The target is the extracellular endo-alpha-(1->5)-L-arabinanase C-terminal domain-containing protein from Cytophagales, possibly a single domain of it.

Target sequence: MKTILLFCSLIFGLIFTTKAQTSIDITGTWIVQVETDMGSGTPTFVLKQEGEKITGTYTGTFGTSEVTGTLKGEVLHLEISIDGNTLRYDGTASATELKGKVDLAGMATGTFVGKKK

Starting nanobody, numbered sequentially along the chain: QVQLVETGGGLVQAGGSLRLSCATSGFSILLASGGWYRQAPGKERELVASINIFGSTDYADSVKGRFTISRDNAKNTISLEMNSLKPDDTAVYYCNILQKRRGRIENWGQGTQVTVSS

Co-folded model of the target and the binder:
């Protein structure tokens, strides 16, 4: 008489539901209102988004230059380098609005609000 | 070393025009405010025109509509175009550059004479 012990292993499957993040697409032309302790201005950003990578063109009083940055969820970082000066824009994005803080090479600081053209 | 040099002054008839230029060396005017001031003999130095880092301008009432301040960041210059000049515009004109860099740094040129004859 051979007794076969069957081990029933209960496998708890972990169901990972990967929710698609709400995709914010900031590709386009943005009119950005900038307010600093050294004055106010309205530069234009032409942005292109590829995944989390942002590229584009800044046009304003400081000249025309390349923009680089990231959009990670709603968290926006944009950077421009002009004549060895780093201009930093850090904040949040939606489909219709960019907003946050600006640091113009430590020589002016303030806020920005961008609207899609 | 930081230097500001004003040019473009001189003698002109009333109703004439001059263009003043301020060339900077030893620093960039990028992210700096600019201004033109004037001083006539026996008078206090007065603001004529200003331009901020974003290119926004302001003018004394006495010159509004006749004078235009501008900046060229690539050429590192601040300019004042003066039209419809009057004898009362006779003064030494000074360029001023203001930066926020570890505090406030203010630089002045040595001035250029403008003389408007009647």
């Amino acid at each position: 008489m051979k007794t076969i012990l069957l081990f029933c292993s209960l496998i708890f499957g972990l169901i990972f539901t990967t929710k698609a993040q709400t995709s914010i697409d900031i590709t386009g032309t943005w009119i950005v209102q900038v307010e600093t302790d050294m004055g106010s201005g309205t530069p234009t950003f032409v942005l292109k988004q590829e995944g989390e990578k942002i590229t584009g063109t800044y046009t304003g009083t400081f000249g025309t230059s390349e923009v680089t940055g990231t959009l990670k969820g709603e968290v926006l970082h944009l950077e421009i380098s002009i004549d060895g000066n780093t201009l930093r824009y850090d904040g949040t994005a939606s489909a219709t609005e960019l907003k946050g803080k600006v640091d113009l090479a430590g020589m002016a600081t303030g806020t920005f609000v961008g609207k899609k053209k | 070393q930081v230097q500001l040099v004003e040019t473009g002054g001189g003698l002109v008839q009333a109703g004439g025009s001059l263009r003043l230029s301020c060339a900077t060396s030893g620093f960039s005017i990028l992210l700096a405010s600019g201004g033109w001031y004037r001083q006539a003999p026996g008078k206090e130095r007065e603001l004529v025109a200003s331009i901020n880092i974003f290119g926004s301008t302001d003018y004394a009432d006495s010159v509004k509509g006749r004078f235009t301040i501008s900046r060229d960041n690539a050429k590192n210059t601040i300019s004042l175009e003066m039209n419809s000049l009057k004898p009362d515009d006779t003064a030494v004109y000074y360029c001023n550059i203001l930066q926020k860099r570890r505090g406030r740094i203010e630089n002045w040129g040595q001035g250029t004479q403008v003389t408007v004859s009647s």

All structures and binding outcomes here are computer predictions, and none has been measured.

The first candidate is Phe54Tyr, in the binder's CDR2. Phe54 lies against target Val34, Thr36, Gly39, Ser40, Gly41, Phe62 and Leu104, and makes a backbone hydrogen bond with target Thr61. In the model, the substitution appears to enhance binding. Tyr54 rests on target Gly39, Ser40, Gly41, Thr61 and Phe62, without the hydrogen bond. A hydroxyl-bearing ring may suit this partly polar, glycine-rich surface, though the contacts alone do not explain the gain. This candidate becomes the incumbent, the best design so far.

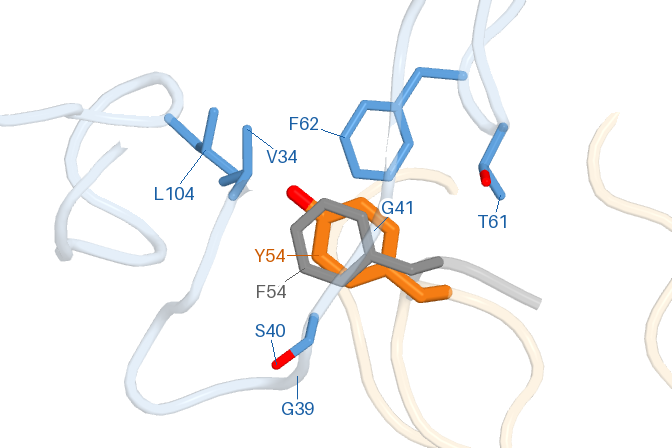
Phe54Tyr beside target Gly39, Ser40, Thr61 and Phe62, with the old side chain gray, the new one orange and target residues blue. Each close-up shows one of several predicted models, with close polar atoms joined by dashes; the description keeps to bonds found in a majority of the models.

Next is Arg101Pro in CDR3, where the arginine leans on target Met107. With this substitution, predicted binding goes down. Pro101 still touches target Met107, so the contacts offer no clear cause, and the incumbent stays.

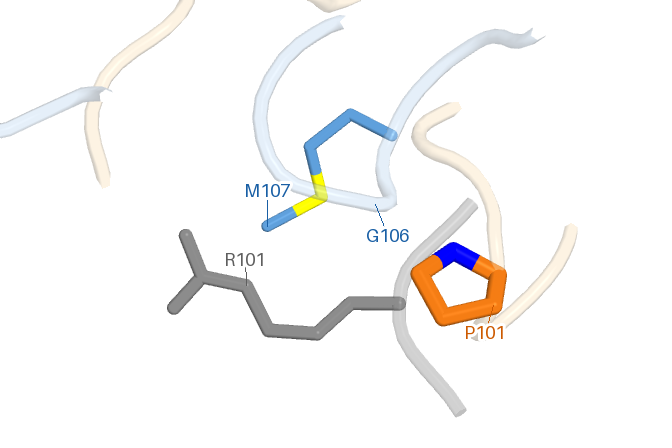
Arg101Pro near target Gly106 and Met107.

Leu30Val + Leu31Met + Arg101Pro pairs that proline with two CDR1 substitutions. In the incumbent, Leu30 touches target Phe62, Leu31 touches target Phe62, Asn85, Leu104 and Met107, and Arg101 touches target Met107. The computed call is a gain in binding.

Val30 adds target Ile82, Met31 trades target Met107 for Leu87 and Ala105, and Pro101 shifts to target Ala105 and Gly106. Binder Ser28 now hydrogen-bonds to target Asp83, and binder Asn52 to the backbone of target Met38. Binder Lys100 loses its salt bridge with target Asp37, and Tyr54 leaves target Gly41. A closer hydrophobic fit of CDR1 may outweigh these losses, but no single substitution can take the credit. All three carry forward in the new incumbent.

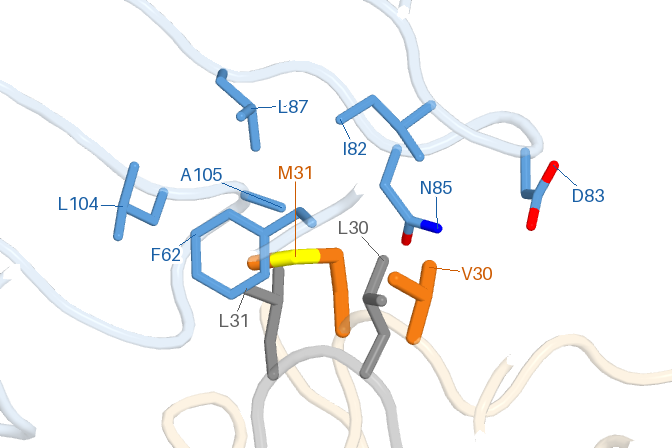
Leu31Met and Leu30Val among target Phe62, Ile82, Asn85, Leu87 and Leu104.

Tyr54Gln replaces a ring that now spans target Thr36, Met38, Gly39, Ser40, Thr61, Phe62 and Leu104. Should the binder carry it, affinity is expected to fall sharply. The model cannot place this candidate reliably on the target. A flexible polar amide probably cannot replace the ring's broad nonpolar face, and Tyr54 is retained.

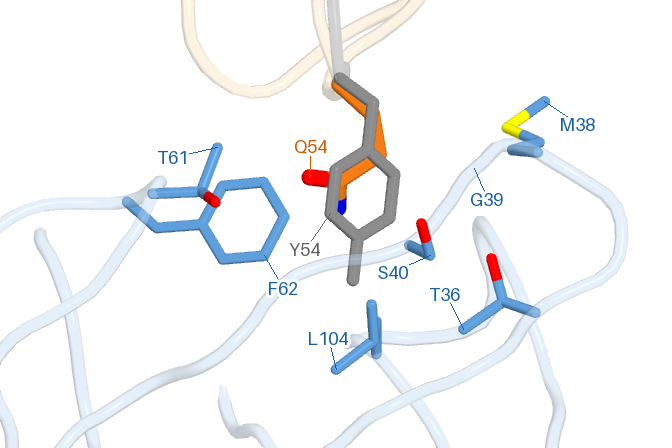
Tyr54Gln laid onto the incumbent's pose, near target Met38, Thr61, Phe62 and Leu104.

Asn52Tyr + Tyr54Thr + Ser56Thr alters CDR2 more widely. Asn52 hydrogen-bonds to the backbone of target Met38, Tyr54 covers the patch around that residue, and Ser56 only grazes it. The prediction: a much worse binder. No dependable binding geometry emerges. Shrinking position 54 and removing the Asn52 amide are both plausible causes, which this candidate cannot separate. The incumbent stands.

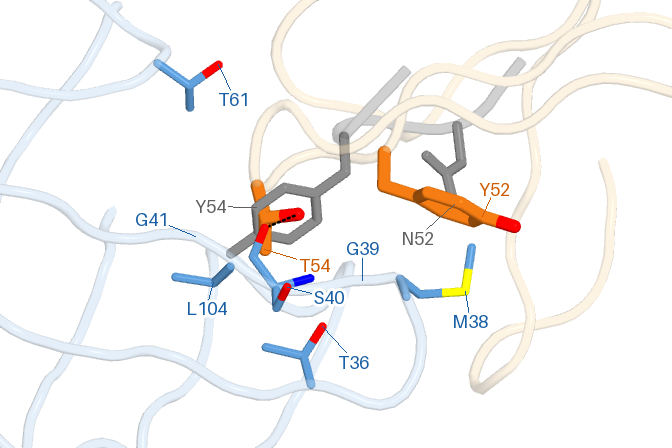
Tyr54Thr and Asn52Tyr near target Thr36, Met38, Gly39 and Ser40.

Tyr54Asn puts a short amide in place of the ring lying between target Met38, Thr61 and Phe62. As modeled, it appears to impair binding severely. The position of the binder becomes uncertain, as it does with glutamine. Hydrogen-bonding ability alone seems insufficient at this site, and the tyrosine stays.

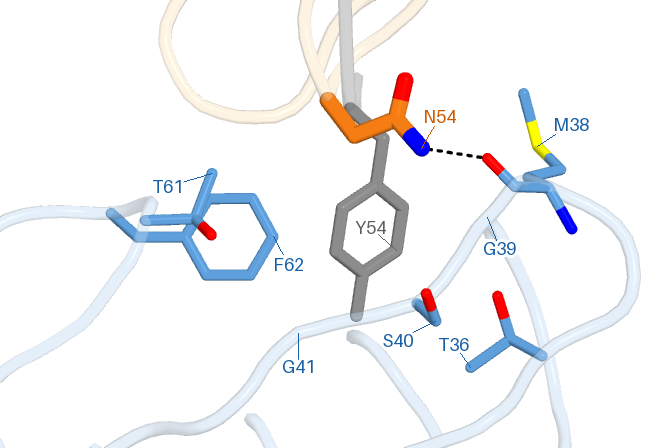
Tyr54Asn beside target Met38, Ser40, Thr61 and Phe62.

The next candidate is Met31Gln + Asn52Glu + Ile53Leu. Met31 sits among target Phe62, Asn85, Leu87, Leu104 and Ala105. Asn52 binds the backbone of target Met38, and Ile53 touches target Met38, Phe62, Leu104 and Met107. If these substitutions are made, predicted binding drops steeply. There is no trustworthy complex to inspect. Glutamine brings polarity into a mostly hydrophobic site, glutamate cannot donate a side-chain hydrogen bond, and leucine moves a branch point. Any of these could contribute, and none is kept.

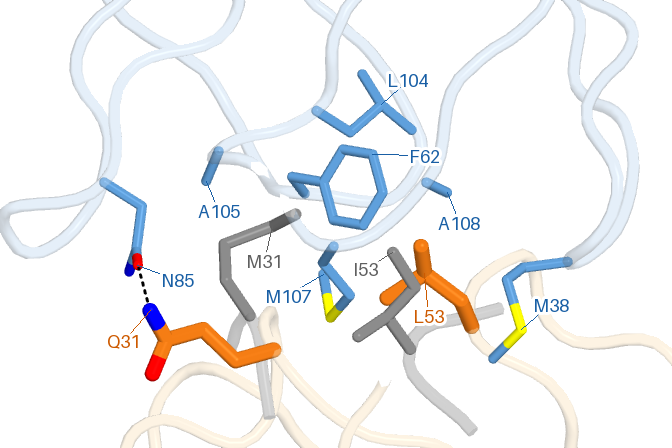
Met31Gln and Ile53Leu near target Met38, Phe62, Leu104 and Met107.

Tyr54Lys exchanges the ring resting on target Met38, Phe62, Leu104 and their neighbors for a long, charged chain. The predicted call is a large loss of binding. Again the model settles on no reliable arrangement. This patch has no acidic residue to pair with lysine, so covering the charge is probably costly. The incumbent is unchanged.

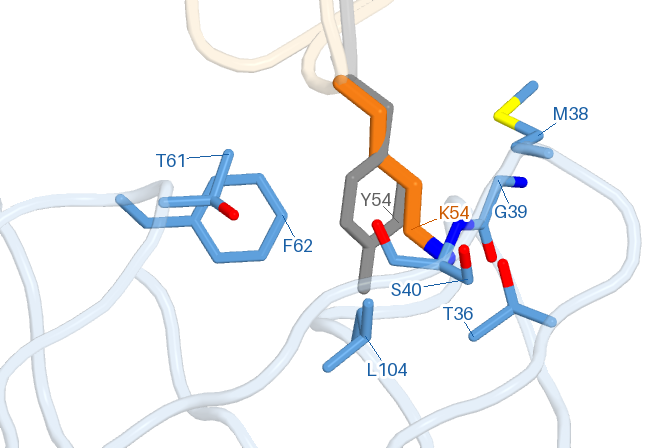
Tyr54Lys laid onto the incumbent's pose, near target Thr36, Met38, Phe62 and Leu104.

Met31Val shortens the CDR1 side chain that reaches target Phe62, Asn85, Leu87, Leu104 and Ala105. With valine here, affinity is predicted to fall. Val31 keeps target Phe62, Asn85 and Ala105 and picks up Met107, but no longer reaches Leu87 or Leu104. The site seems to reward length as well as hydrophobicity, so Met31 remains.

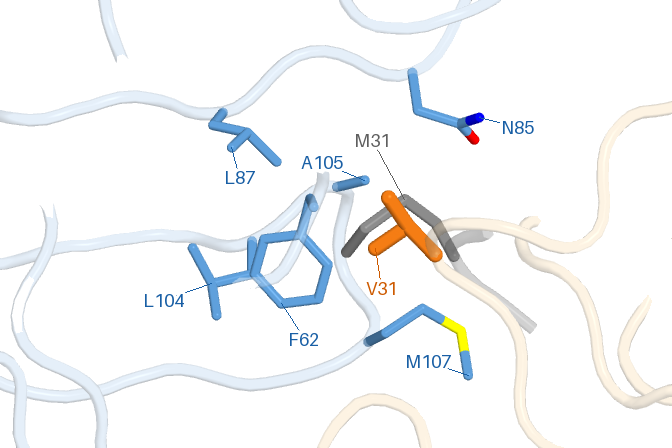
Met31Val among target Phe62, Leu87, Leu104 and Met107.

Tyr54Ile places a branched aliphatic residue where the ring covers target Thr36, Met38, Gly39, Ser40, Thr61, Phe62 and Leu104. The modeled result: a worse binder. Ile54 holds target Thr36, Met38, Gly39 and Leu104 but gives up the rest. Binder Met31 trades target Leu104 and Ala105 for Ile82, binder Ser28 packs less against target Asp83, and binder Ser56 gains a hydrogen bond to the backbone of target Met38. The loss is milder than with glutamine, asparagine or lysine, suggesting that nonpolar bulk does part of the ring's job. Tyr54 is kept.

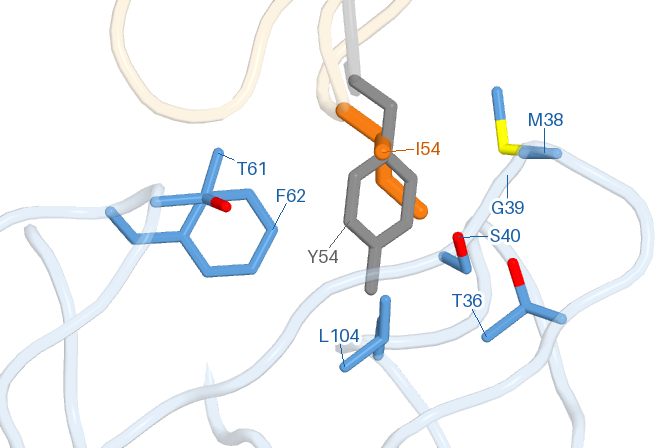
Tyr54Ile near target Thr36, Met38, Thr61 and Phe62.

Ser33Ile changes a CDR1 residue that only brushes target Met38 and Met107. In the model, it appears to strengthen binding. Ile33 packs against target Met107, and binder Gln99 now does too. A larger hydrophobic side chain probably fills space that serine leaves open beside the methionine. This candidate becomes the incumbent.

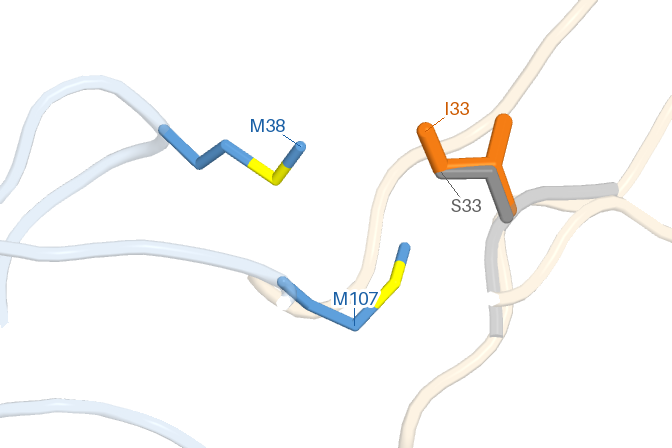
Ser33Ile beside target Met38 and Met107.

Ile33Arg introduces a charge at that contact with target Met107. If the binder takes this substitution, computed binding goes down. Arg33 hardly reaches target Met107, and binder Ile53 loses target Met38. Binder Gln99 loses both its contact with target Met107 and its hydrogen bond to target Asn85. The gain from isoleucine therefore seems to depend on compact nonpolar shape more than on size, and Ile33 stays.

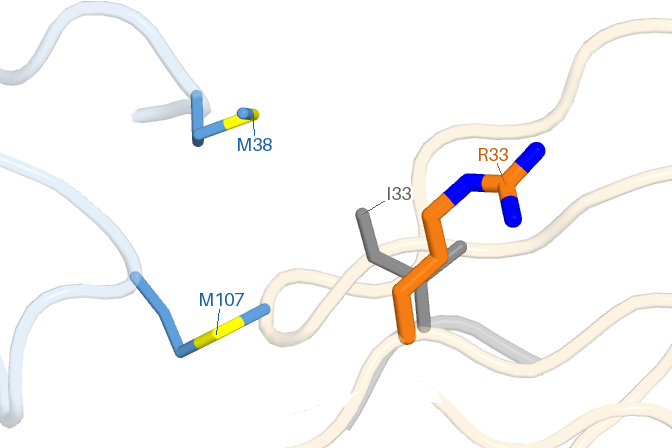
Ile33Arg beside target Met38 and Met107.

In Ile33Val + Ile53Leu + Tyr54His, the outgoing Ile33 touches target Met107, Ile53 touches target Met38, Phe62 and Leu104, and Tyr54 covers the adjoining patch. The computed call is a heavy loss of binding. The model finds no convincing placement. Histidine's smaller, more polar ring would fit the pattern at position 54, but the other substitutions may share the blame. The incumbent holds.

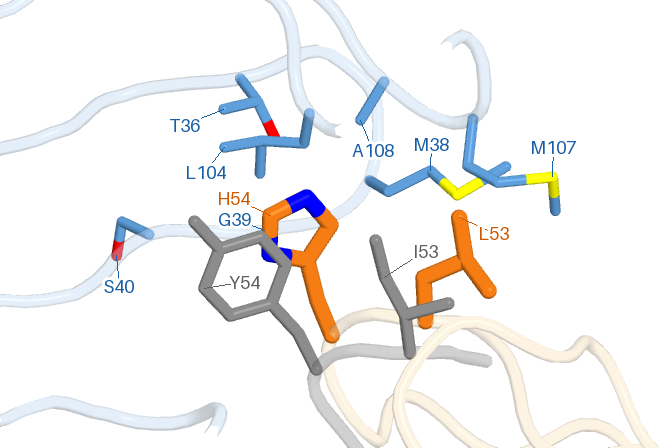
Tyr54His and Ile53Leu laid onto the incumbent's pose, near target Met38, Leu104 and Met107.

Lys100Arg keeps the positive charge of a CDR3 residue that rests on target Met107. Should the binder carry it, predicted affinity holds about steady. Arg100 preserves that contact and adds hydrogen bonds to the backbone of target Gly106 and Met107. Such bonds may do little more than replace bonds to water. With no clear gain, Lys100 stays.

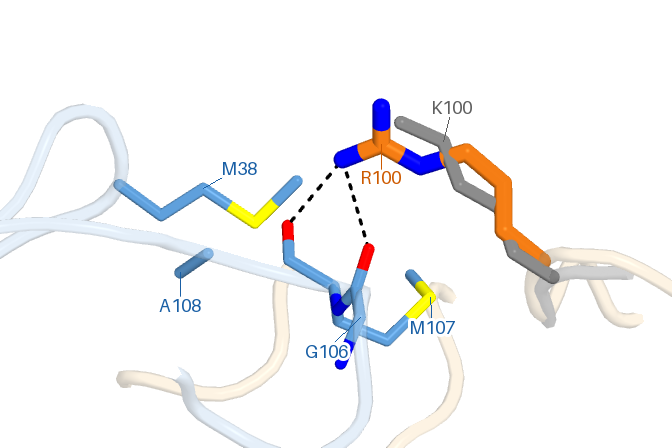
Lys100Arg near target Gly106 and Met107.

Lys100Met removes the charge from the same side chain on target Met107. The prediction: a weaker binder. Met100 still touches that residue, but binder Gln99 loses it, along with the hydrogen bond to target Asn85. Since lysine and arginine fare alike, a long basic residue may help keep CDR3 in position. The incumbent remains.

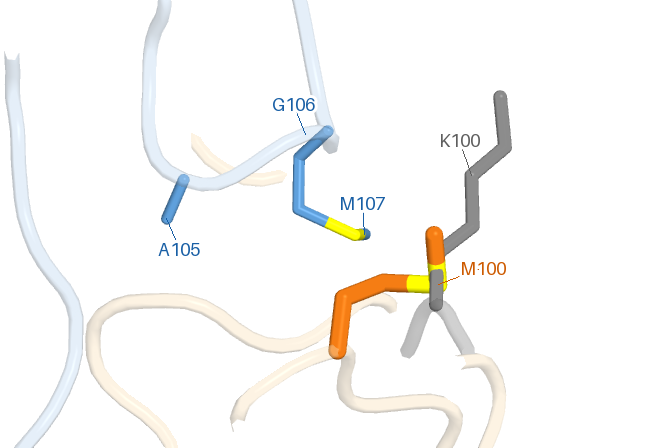
Lys100Met near target Ala105, Gly106 and Met107.

Ser28Thr + Met31Phe + Tyr54Phe spans CDR1 and CDR2. Ser28 hydrogen-bonds to target Asp83, Met31 reaches target Leu87 and Leu104, and Tyr54 includes target Thr61 in its patch. As modeled, the combination appears to weaken binding greatly. Thr28 touches target Asp83 without the hydrogen bond, Phe31 trades target Leu104 for Ile82, and Phe54 loses target Thr61. Binder Val30 also leaves target Ile82, Ile53 leaves target Met38, and Gln99 loses its bond to target Asn85. A rigid ring at 31 may displace its neighbors, though its effect is not isolated. Nothing carries forward.

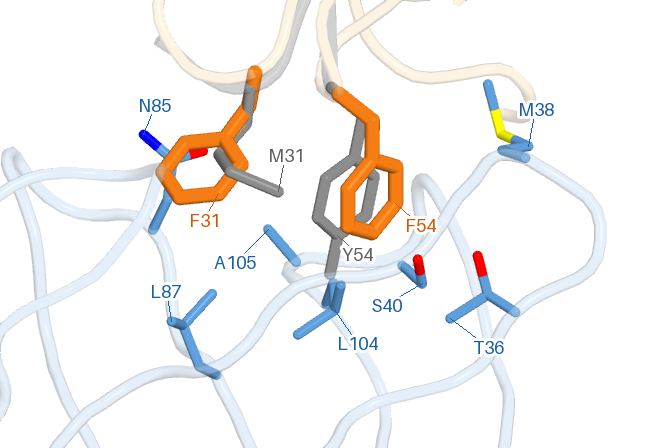
Tyr54Phe and Met31Phe near target Met38, Asn85, Leu87 and Leu104.

Another candidate is Met31Leu + Tyr54Phe + Gln99Arg. Met31 reaches target Leu104 and Ala105, Tyr54 touches target Thr61, and Gln99 hydrogen-bonds to target Asn85 while resting on Met107. With these substitutions, predicted binding declines. Leu31 and Phe54 lose the contacts just named, while Arg99 lacks the hydrogen bond and only skims target Met107. Binder Ile33 takes over from Ile53 in touching target Met38. Several small losses probably add up, and the incumbent stays.

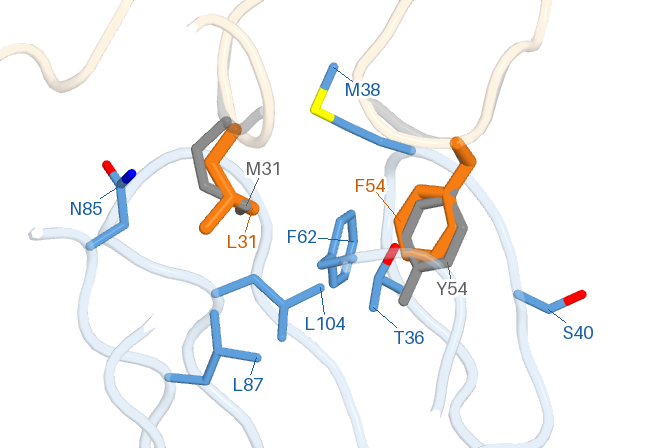
Tyr54Phe and Met31Leu near target Met38, Phe62, Leu87 and Leu104.

Ser28Ala + Ile53Trp + Tyr54Trp removes the hydroxyl that binds target Asp83 and enlarges both CDR2 residues lying on target Met38, Phe62 and Leu104. The modeled call is a large loss of binding. Trp54 hydrogen-bonds to target Thr61 and the backbone of Ser40 and adds Gly41, but leaves Thr36 and Phe62. Trp53 trades target Leu104 for Met107 and Ala108, and Ala28 has no hydrogen bond to target Asp83. Binder Val30 loses target Ile82, Gln99 its bond to target Asn85, and Lys100 its contact with target Met107. Adjacent tryptophans may be too bulky for the other loops to stay seated, although the missing serine could also matter. The incumbent is retained.

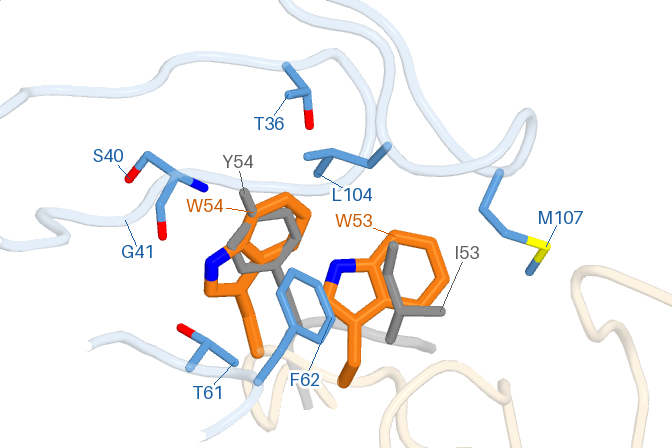
Tyr54Trp and Ile53Trp near target Ser40, Thr61, Phe62 and Met107.

The best design overall carries Leu30Val + Leu31Met + Ser33Ile + Phe54Tyr + Arg101Pro. It is predicted to bind far better than the starting nanobody, with a confidently modeled interface.

Final sequence: QVQLVETGGGLVQAGGSLRLSCATSGFSIVMAIGGWYRQAPGKERELVASINIYGSTDYADSVKGRFTISRDNAKNTISLEMNSLKPDDTAVYYCNILQKPRGRIENWGQGTQVTVSS

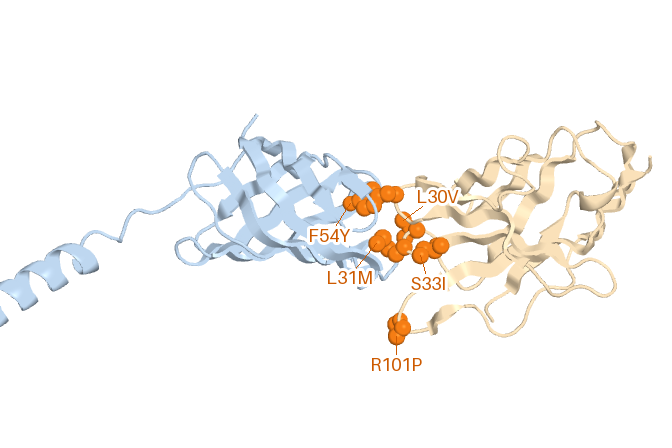
The whole final complex, with the target pale blue, the binder pale orange and side chains that differ from the start as orange spheres.

Against this target, the predictions favor hydrophobic coverage of the surface formed by its Met38, Phe62, Leu104 and Met107. Binder position 54 does best with tyrosine, whose ring also spans target Gly39, Ser40 and Thr61. Position 31 favors a long, flexible nonpolar side chain such as methionine, reaching target Leu87 and Leu104. Position 33 favors isoleucine against target Met107. Binder Val30 and Ile53 complete the packing, although neither is tested alone.

Around this core, the best model has hydrogen bonds from binder Ser28 to target Asp83, Asn52 to the backbone of target Met38, and Gln99 to target Asn85. Binder position 100 accepts lysine or arginine, while Pro101 is supported only alongside Val30 and Met31. The predictions argue against amides, lysine or isoleucine at 54, valine at 31, arginine at 33 and methionine at 100. They also disfavor the combinations that put larger rings at 31 or at 53 and 54, where new contacts come at the expense of existing ones.